Student: The target is a histidine kinase from Betaproteobacteria, possibly just one domain of it.

Target sequence: MRVLYIDDDRINSLLFVEACRFAGGVETETAASGAEAMEVVQRWRPDLLVVDLHLPDTNGYALLPALRAQLQAPTLPAFLCTADETALVAGPAQEAGFDGCWSKPVDLQSILAELARRSGHSGLDRN

Starting minibinder: QPPEKLILEVRPDPEDPRRLHVRAPLTDPEGKGLDIDAWVDPEQFDELIAKVRDMPAPIRRLLRSVIRRLLEYLAEQ

A model of the two together, with the target as the first chain:
Amino acid sequence: MRVLYIDDDRINSLLFVEACRFAGGVETETAASGAEAMEVVQRWRPDLLVVDLHLPDTNGYALLPALRAQLQAPTLPAFLCTADETALVAGPAQEAGFDGCWSKPVDLQSILAELARRSGHSGLDRN
Amino acid sequence: QPPEKLILEVRPDPEDPRRLHVRAPLTDPEGKGLDIDAWVDPEQFDELIAKVRDMPAPIRRLLRSVIRRLLEYLAEQ
């Protein structure tokens, strides 16, 4: 399962990548901006997107439909990941086409369980 | 809803580029709260891992893996 994680914070990106590597069954790529994400998907086809709301050059609401159009995948699974209060962003996120919202700091158990469910892979208990 | 949450907040120390602030509200298997709130550099890594020794082994291994990787990243900067 390929996940593209889009967040301009390197600590957040490394935390996500390492958690996925530890859990297994998830291959990850990262992008620190909308422009970088658009470049990554030209050479690497993700199965799921995790998108930060606030990026240096765009926002997650605008980026998602652009990525789906570029990939020709109008229903590509996508989760918004934001420090903003999720009750306030849930409506706009659904309107933009997100399948869910995750608040920062993320619950790693919930995220890895969702990814495992979609890949058929077990969560944290790999070792 | 999962029976156990694993929320790990990690921030670089603005005053020491090799150090992390690690916050994690944890609960041991008996339901007792264990709140991690620590400043961690490579020399204090084993001390941090010792604080979570009562956590389930998968959680201890994940925390070790994530924190070690982040400290290595900071050391490479």

Tutor: All structures and effects discussed here are a model's predictions, plausible but untested by experiment.

Student: The first candidate carries R61P and L74E, both in the binder's second helix. R61 rests against target F22, while L74 has no steady target contact. What happens?

Tutor: The pair is predicted to destabilize the complex greatly, leaving no reliable pose. Proline may disrupt the helix and glutamate may disturb the fold, but their effects can't be separated. The starting design remains the parent, on which substitutions are made.

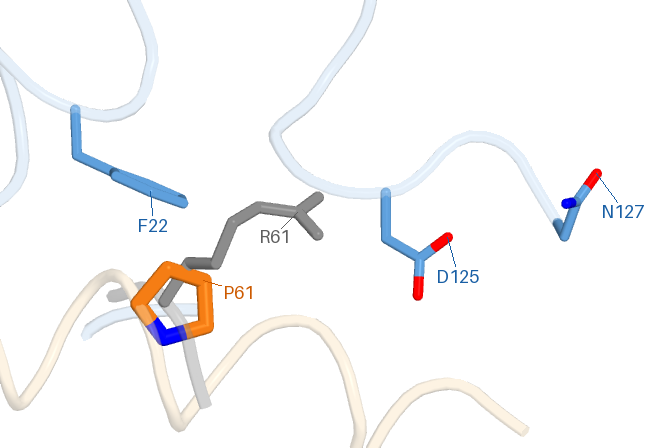
R61P near target F22, D125 and N127, with the old side chain gray, the new one orange and target residues blue. Here and below, any dashes link polar atoms that lie close in one sampled model; the text follows the consensus of the predictions, so the two can differ.

Student: What about I7A? On the binder's first strand, I7 lies against target P105 and D107.

Tutor: That is predicted to destabilize the complex, so it is dropped. Alanine keeps P105 but loses D107. Despite new contacts elsewhere, it probably covers too little of this target loop.

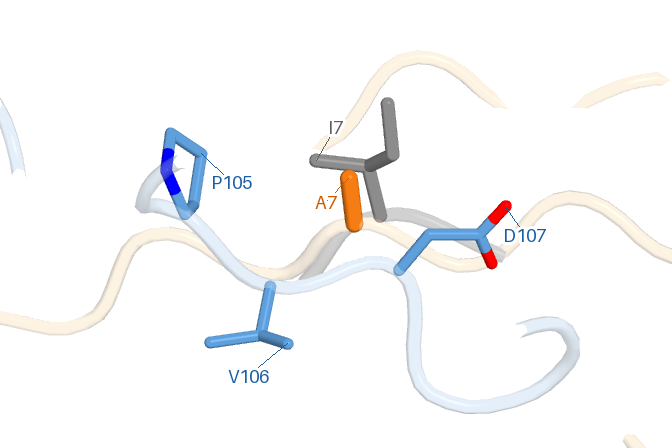
I7A beside target P105, V106 and D107.

Student: And I7G with R69Q? Binder R69, in the second helix, touches target E18.

Tutor: Severe destabilization is predicted, with no dependable pose. Glycine removes the side chain and may loosen the strand, while glutamine gives up a positive charge near E18. Either could matter.

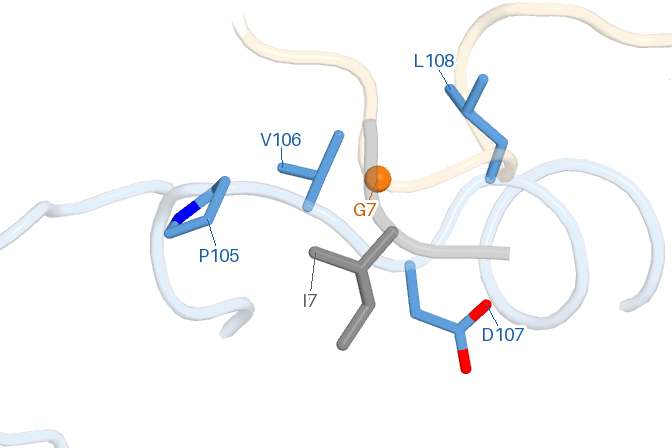
I7G, laid onto the parent's pose, near target P105, V106, D107 and L108.

Student: Suppose I7Y comes with E9V, where binder E9 shares target P105 with I7?

Tutor: They are predicted to destabilize the complex strongly. Both still touch P105, and tyrosine also reaches target V106 and D107, so the contacts don't explain the loss.

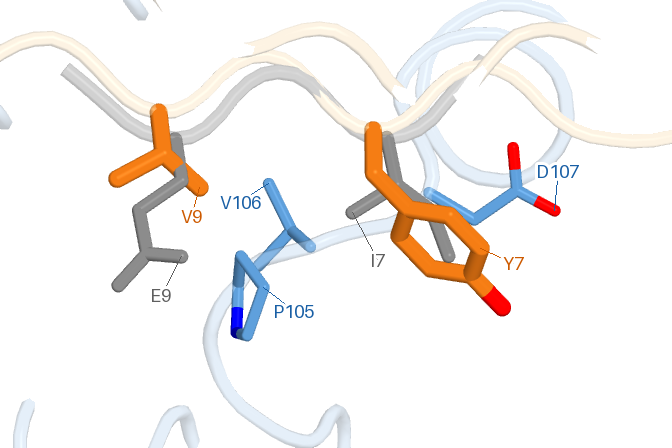
I7Y and E9V beside target P105, V106 and D107.

Student: How does L70N fare? Binder L70, in the second helix, sits against I11 and L14 on a target helix.

Tutor: It is predicted to destabilize the complex. Asparagine touches the same residues, but a polar amide probably suits that greasy patch poorly. Binder R69 gains a salt bridge to target E18, yet also approaches the like-charged target R10.

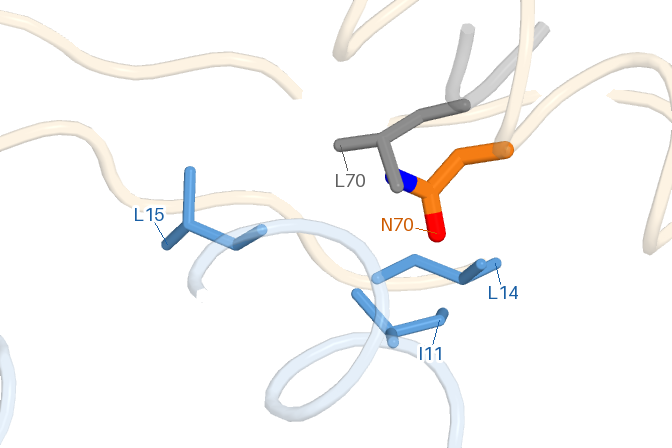
L70N facing target I11, L14 and L15.

Student: Next come M55Q, in a binder loop, and L63F, in the second helix. Neither original residue steadily touches the target.

Tutor: The prediction is a much less stable complex. The new residues make no steady target contact either, but the pose shifts: binder L62 loses target A19, and binder Y73 loses target R10. Altered packing within the binder may be responsible.

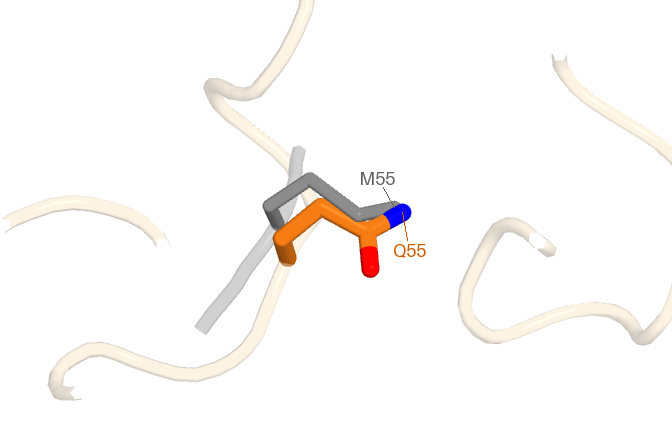
M55Q, with no target residue close enough to be drawn.

Student: What of P58K with L62K? In the second helix, P58 grazes target F22, and L62 nestles against target A19 and F22.

Tutor: Together they are predicted to destabilize the complex badly, and no trustworthy pose emerges. A charge replacing leucine on that nonpolar surface is a plausible cause, though P58K may contribute.

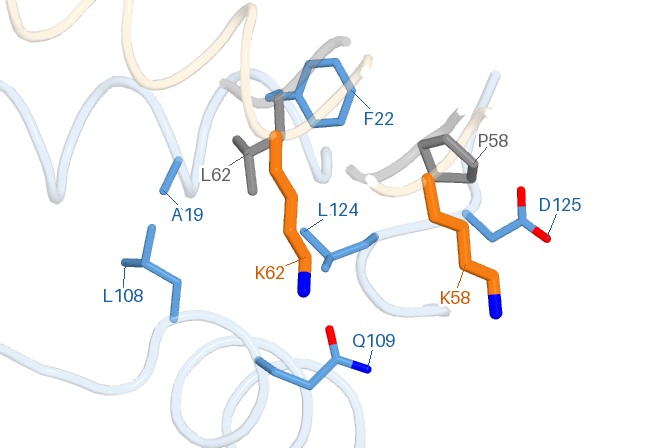
L62K and P58K, laid onto the parent's pose, near target A19, F22, L108 and L124.

Student: And P58Y alone, replacing that same glancing contact with F22?

Tutor: This one is predicted to stabilize the complex, and it becomes the parent. Tyrosine lies against target R126 and hydrogen-bonds to it. Its long ring and hydroxyl apparently reach a partner that proline cannot.

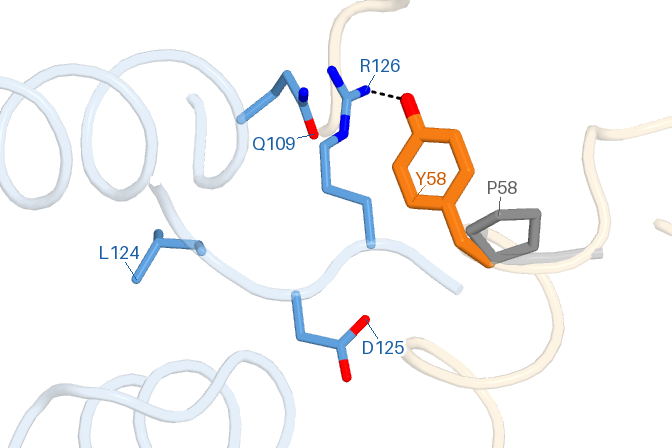
P58Y near target Q109, L124, D125 and R126.

Student: Now take P12Q and R61E. P12, on the first strand, touches target I11, and R61 touches target F22.

Tutor: The model predicts that they stabilize the complex, so both are carried forward. Q12 has no steady target contact, while E61 still meets F22. A negative charge might suit nearby target R126, but no salt bridge appears, and neither substitution can be credited alone.

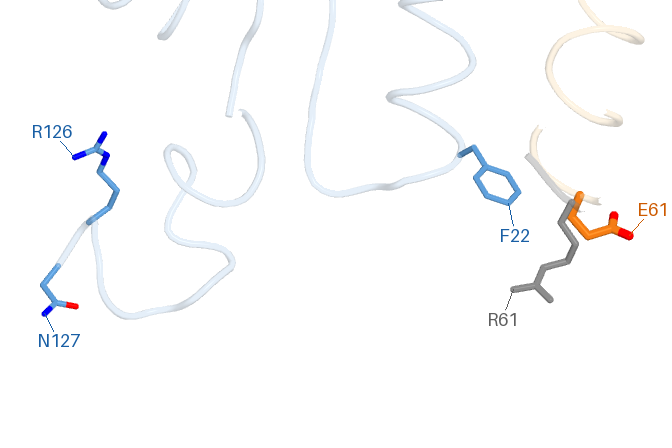
R61E near target F22, R126 and N127.

Student: What does Y73D do? Binder Y73, in the second helix, starts out covering target R10, I11 and L14.

Tutor: It is predicted to destabilize the complex sharply. Aspartate forms a salt bridge with R10 and still touches L14, but not I11, and binder V10 loses target L15. The charge pair seems a poor exchange for a broad ring.

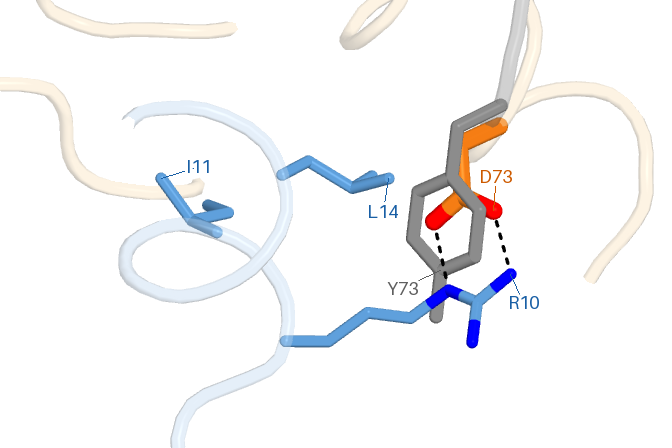
Y73D facing target R10, I11 and L14.

Student: How about I7V with L70Q? I7 touches target P105 and D107, and L70 touches target I11 and L14.

Tutor: A large destabilization is predicted. Valine keeps both partners. Glutamine keeps I11 and hydrogen-bonds to target R10, but loses L14, and neighboring contacts rearrange. As with L70N, polarity may be the problem, although valine could share the blame.

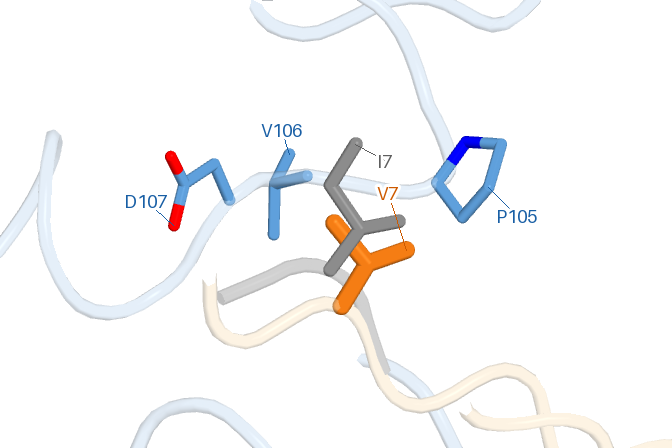
I7V beside target P105, V106 and D107.

Student: Consider L6F and V66I. On the first strand, L6 makes backbone hydrogen bonds to target D107 and L108 and leans on L108. V66, in the second helix, touches target L15 and E18.

Tutor: These are predicted to stabilize the complex, giving a new parent. Both keep their contacts. Binder L8 gains a backbone hydrogen bond with target V106, extending the strand pairing, and binder Y58 and S65 now touch target F22. Larger nonpolar side chains may fill the interface better, though their separate shares are unknown.

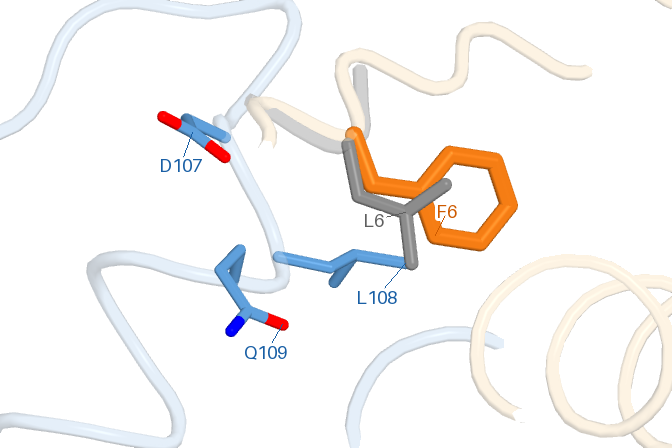
L6F beside target D107, L108 and Q109.

Student: And Q12L with E61R? Binder Q12 only brushes target I11, and E61 rests on target F22.

Tutor: The complex's predicted stability is essentially unchanged, so the parent stays. Leucine contacts I11, and arginine keeps F22 while hydrogen-bonding to the backbone of target N127. Those additions bring no net benefit, suggesting that position 61 has no strict charge preference.

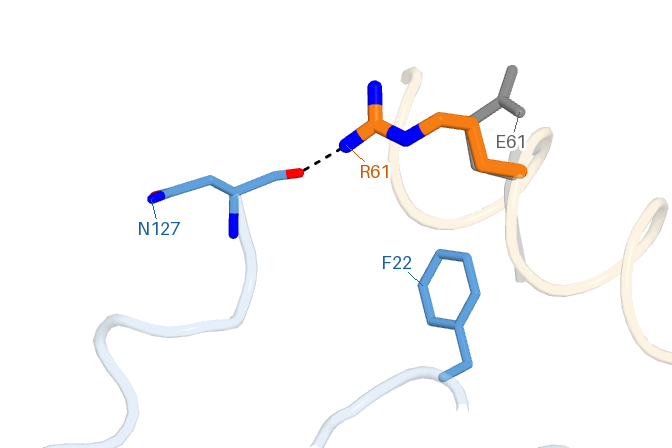
E61R near target F22 and N127.

Student: What about L8F with L62E? Besides its bond to V106, binder L8 touches target L15 and L108. L62 touches target A19, F22 and L108.

Tutor: That combination is predicted to destabilize the complex severely, with no credible pose. Phenylalanine may crowd the interface. Still, both candidates with a charge at 62 lose their pose, which hints, without isolating it, that this position needs to be nonpolar.

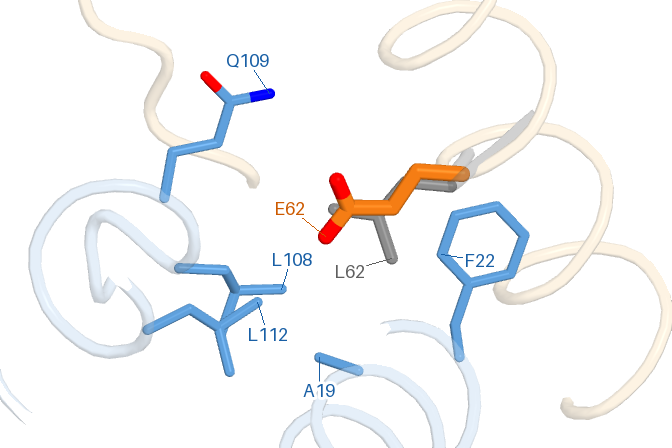
L62E near target A19, F22, L108, Q109 and L112.

Student: Then R11K on the binder's first strand and L34V on its third? Neither original residue has a steady target contact.

Tutor: They are predicted to stabilize the complex and join the parent. Neither new residue steadily touches the target, so the effect is presumably indirect. Binder E4 gains target Q109, Y58 hydrogen-bonds to target R126, and L62 gains target L124. Meanwhile binder K5, L8 and Y58 lose target D107, L108 and F22, respectively.

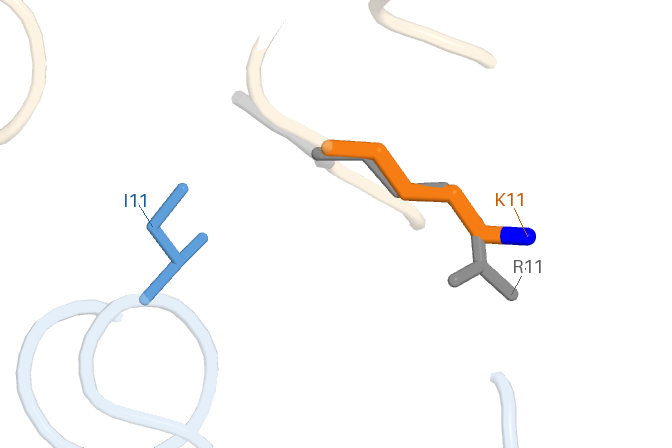
R11K near target I11.

Student: And L20I with L70F? L20, on the second strand, skims target I11, while L70 sits on target I11 and L14.

Tutor: The pair is predicted to destabilize the complex and is dropped. I20 has no steady target contact, and F70 adds target L15. However, binder V10 loses L15, L8 loses its backbone bond to target V106, and E4 loses a salt bridge to target R126. The ring may wedge the partners apart, though L20I could contribute.

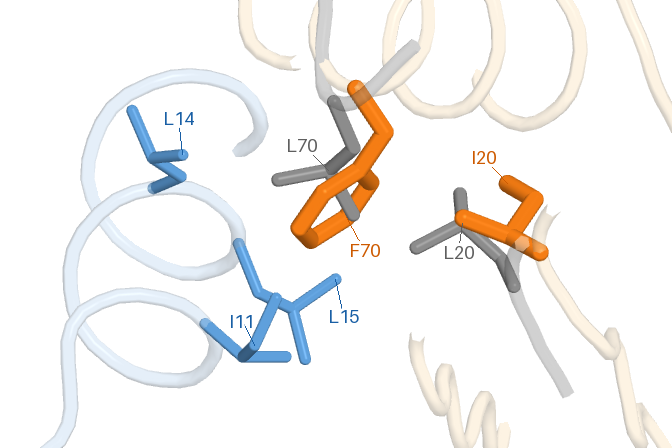
L70F and L20I near target I11, L14 and L15.

Student: Which design comes out best?

Tutor: The one carrying L6F, R11K, P12Q, L34V, P58Y, R61E and V66I. It is predicted to form a far more stable complex than the starting design, with a confidently modelled interface.

Final sequence: QPPEKFILEVKQDPEDPRRLHVRAPLTDPEGKGVDIDAWVDPEQFDELIAKVRDMPAYIRELLRSIIRRLLEYLAEQ

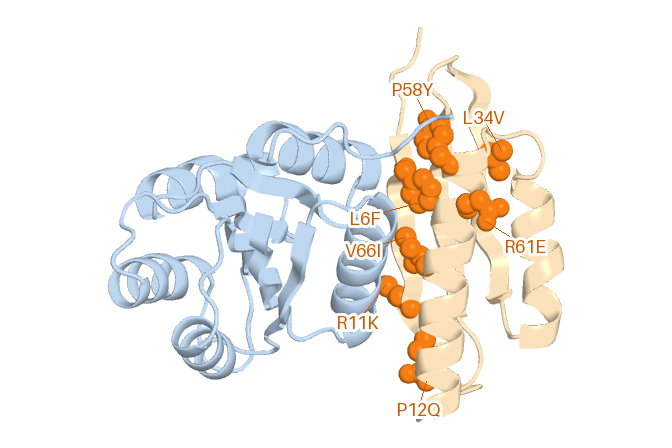
The final complex, with the target pale blue, the binder pale orange and side chains that differ from the start as orange spheres.

Student: So what does this target want from a binder?

Tutor: The predictions favor a strand and a helix working together. The strand pairs through binder F6 and L8 with the backbone of target V106 to L108, while I7 covers target P105 and D107 and V10 meets target I11 and L15. Every candidate replacing I7 fares worse, though only alanine is tried alone.

The helix presents nonpolar L62, I66 and L70 to target I11, L14, L15, A19 and F22, with S65 and R69 beside target E18. Tyrosine is favored at both ends: Y58 for target R126, and Y73 for target R10 and L14. Positions 12 and 61 appear more tolerant.

The predictions argue against shrinking I7, making L70 polar or trading Y73 for a salt bridge. Less certainly, they also disfavor charge at 62, proline at 61 and phenylalanine at 8, 63 or 70.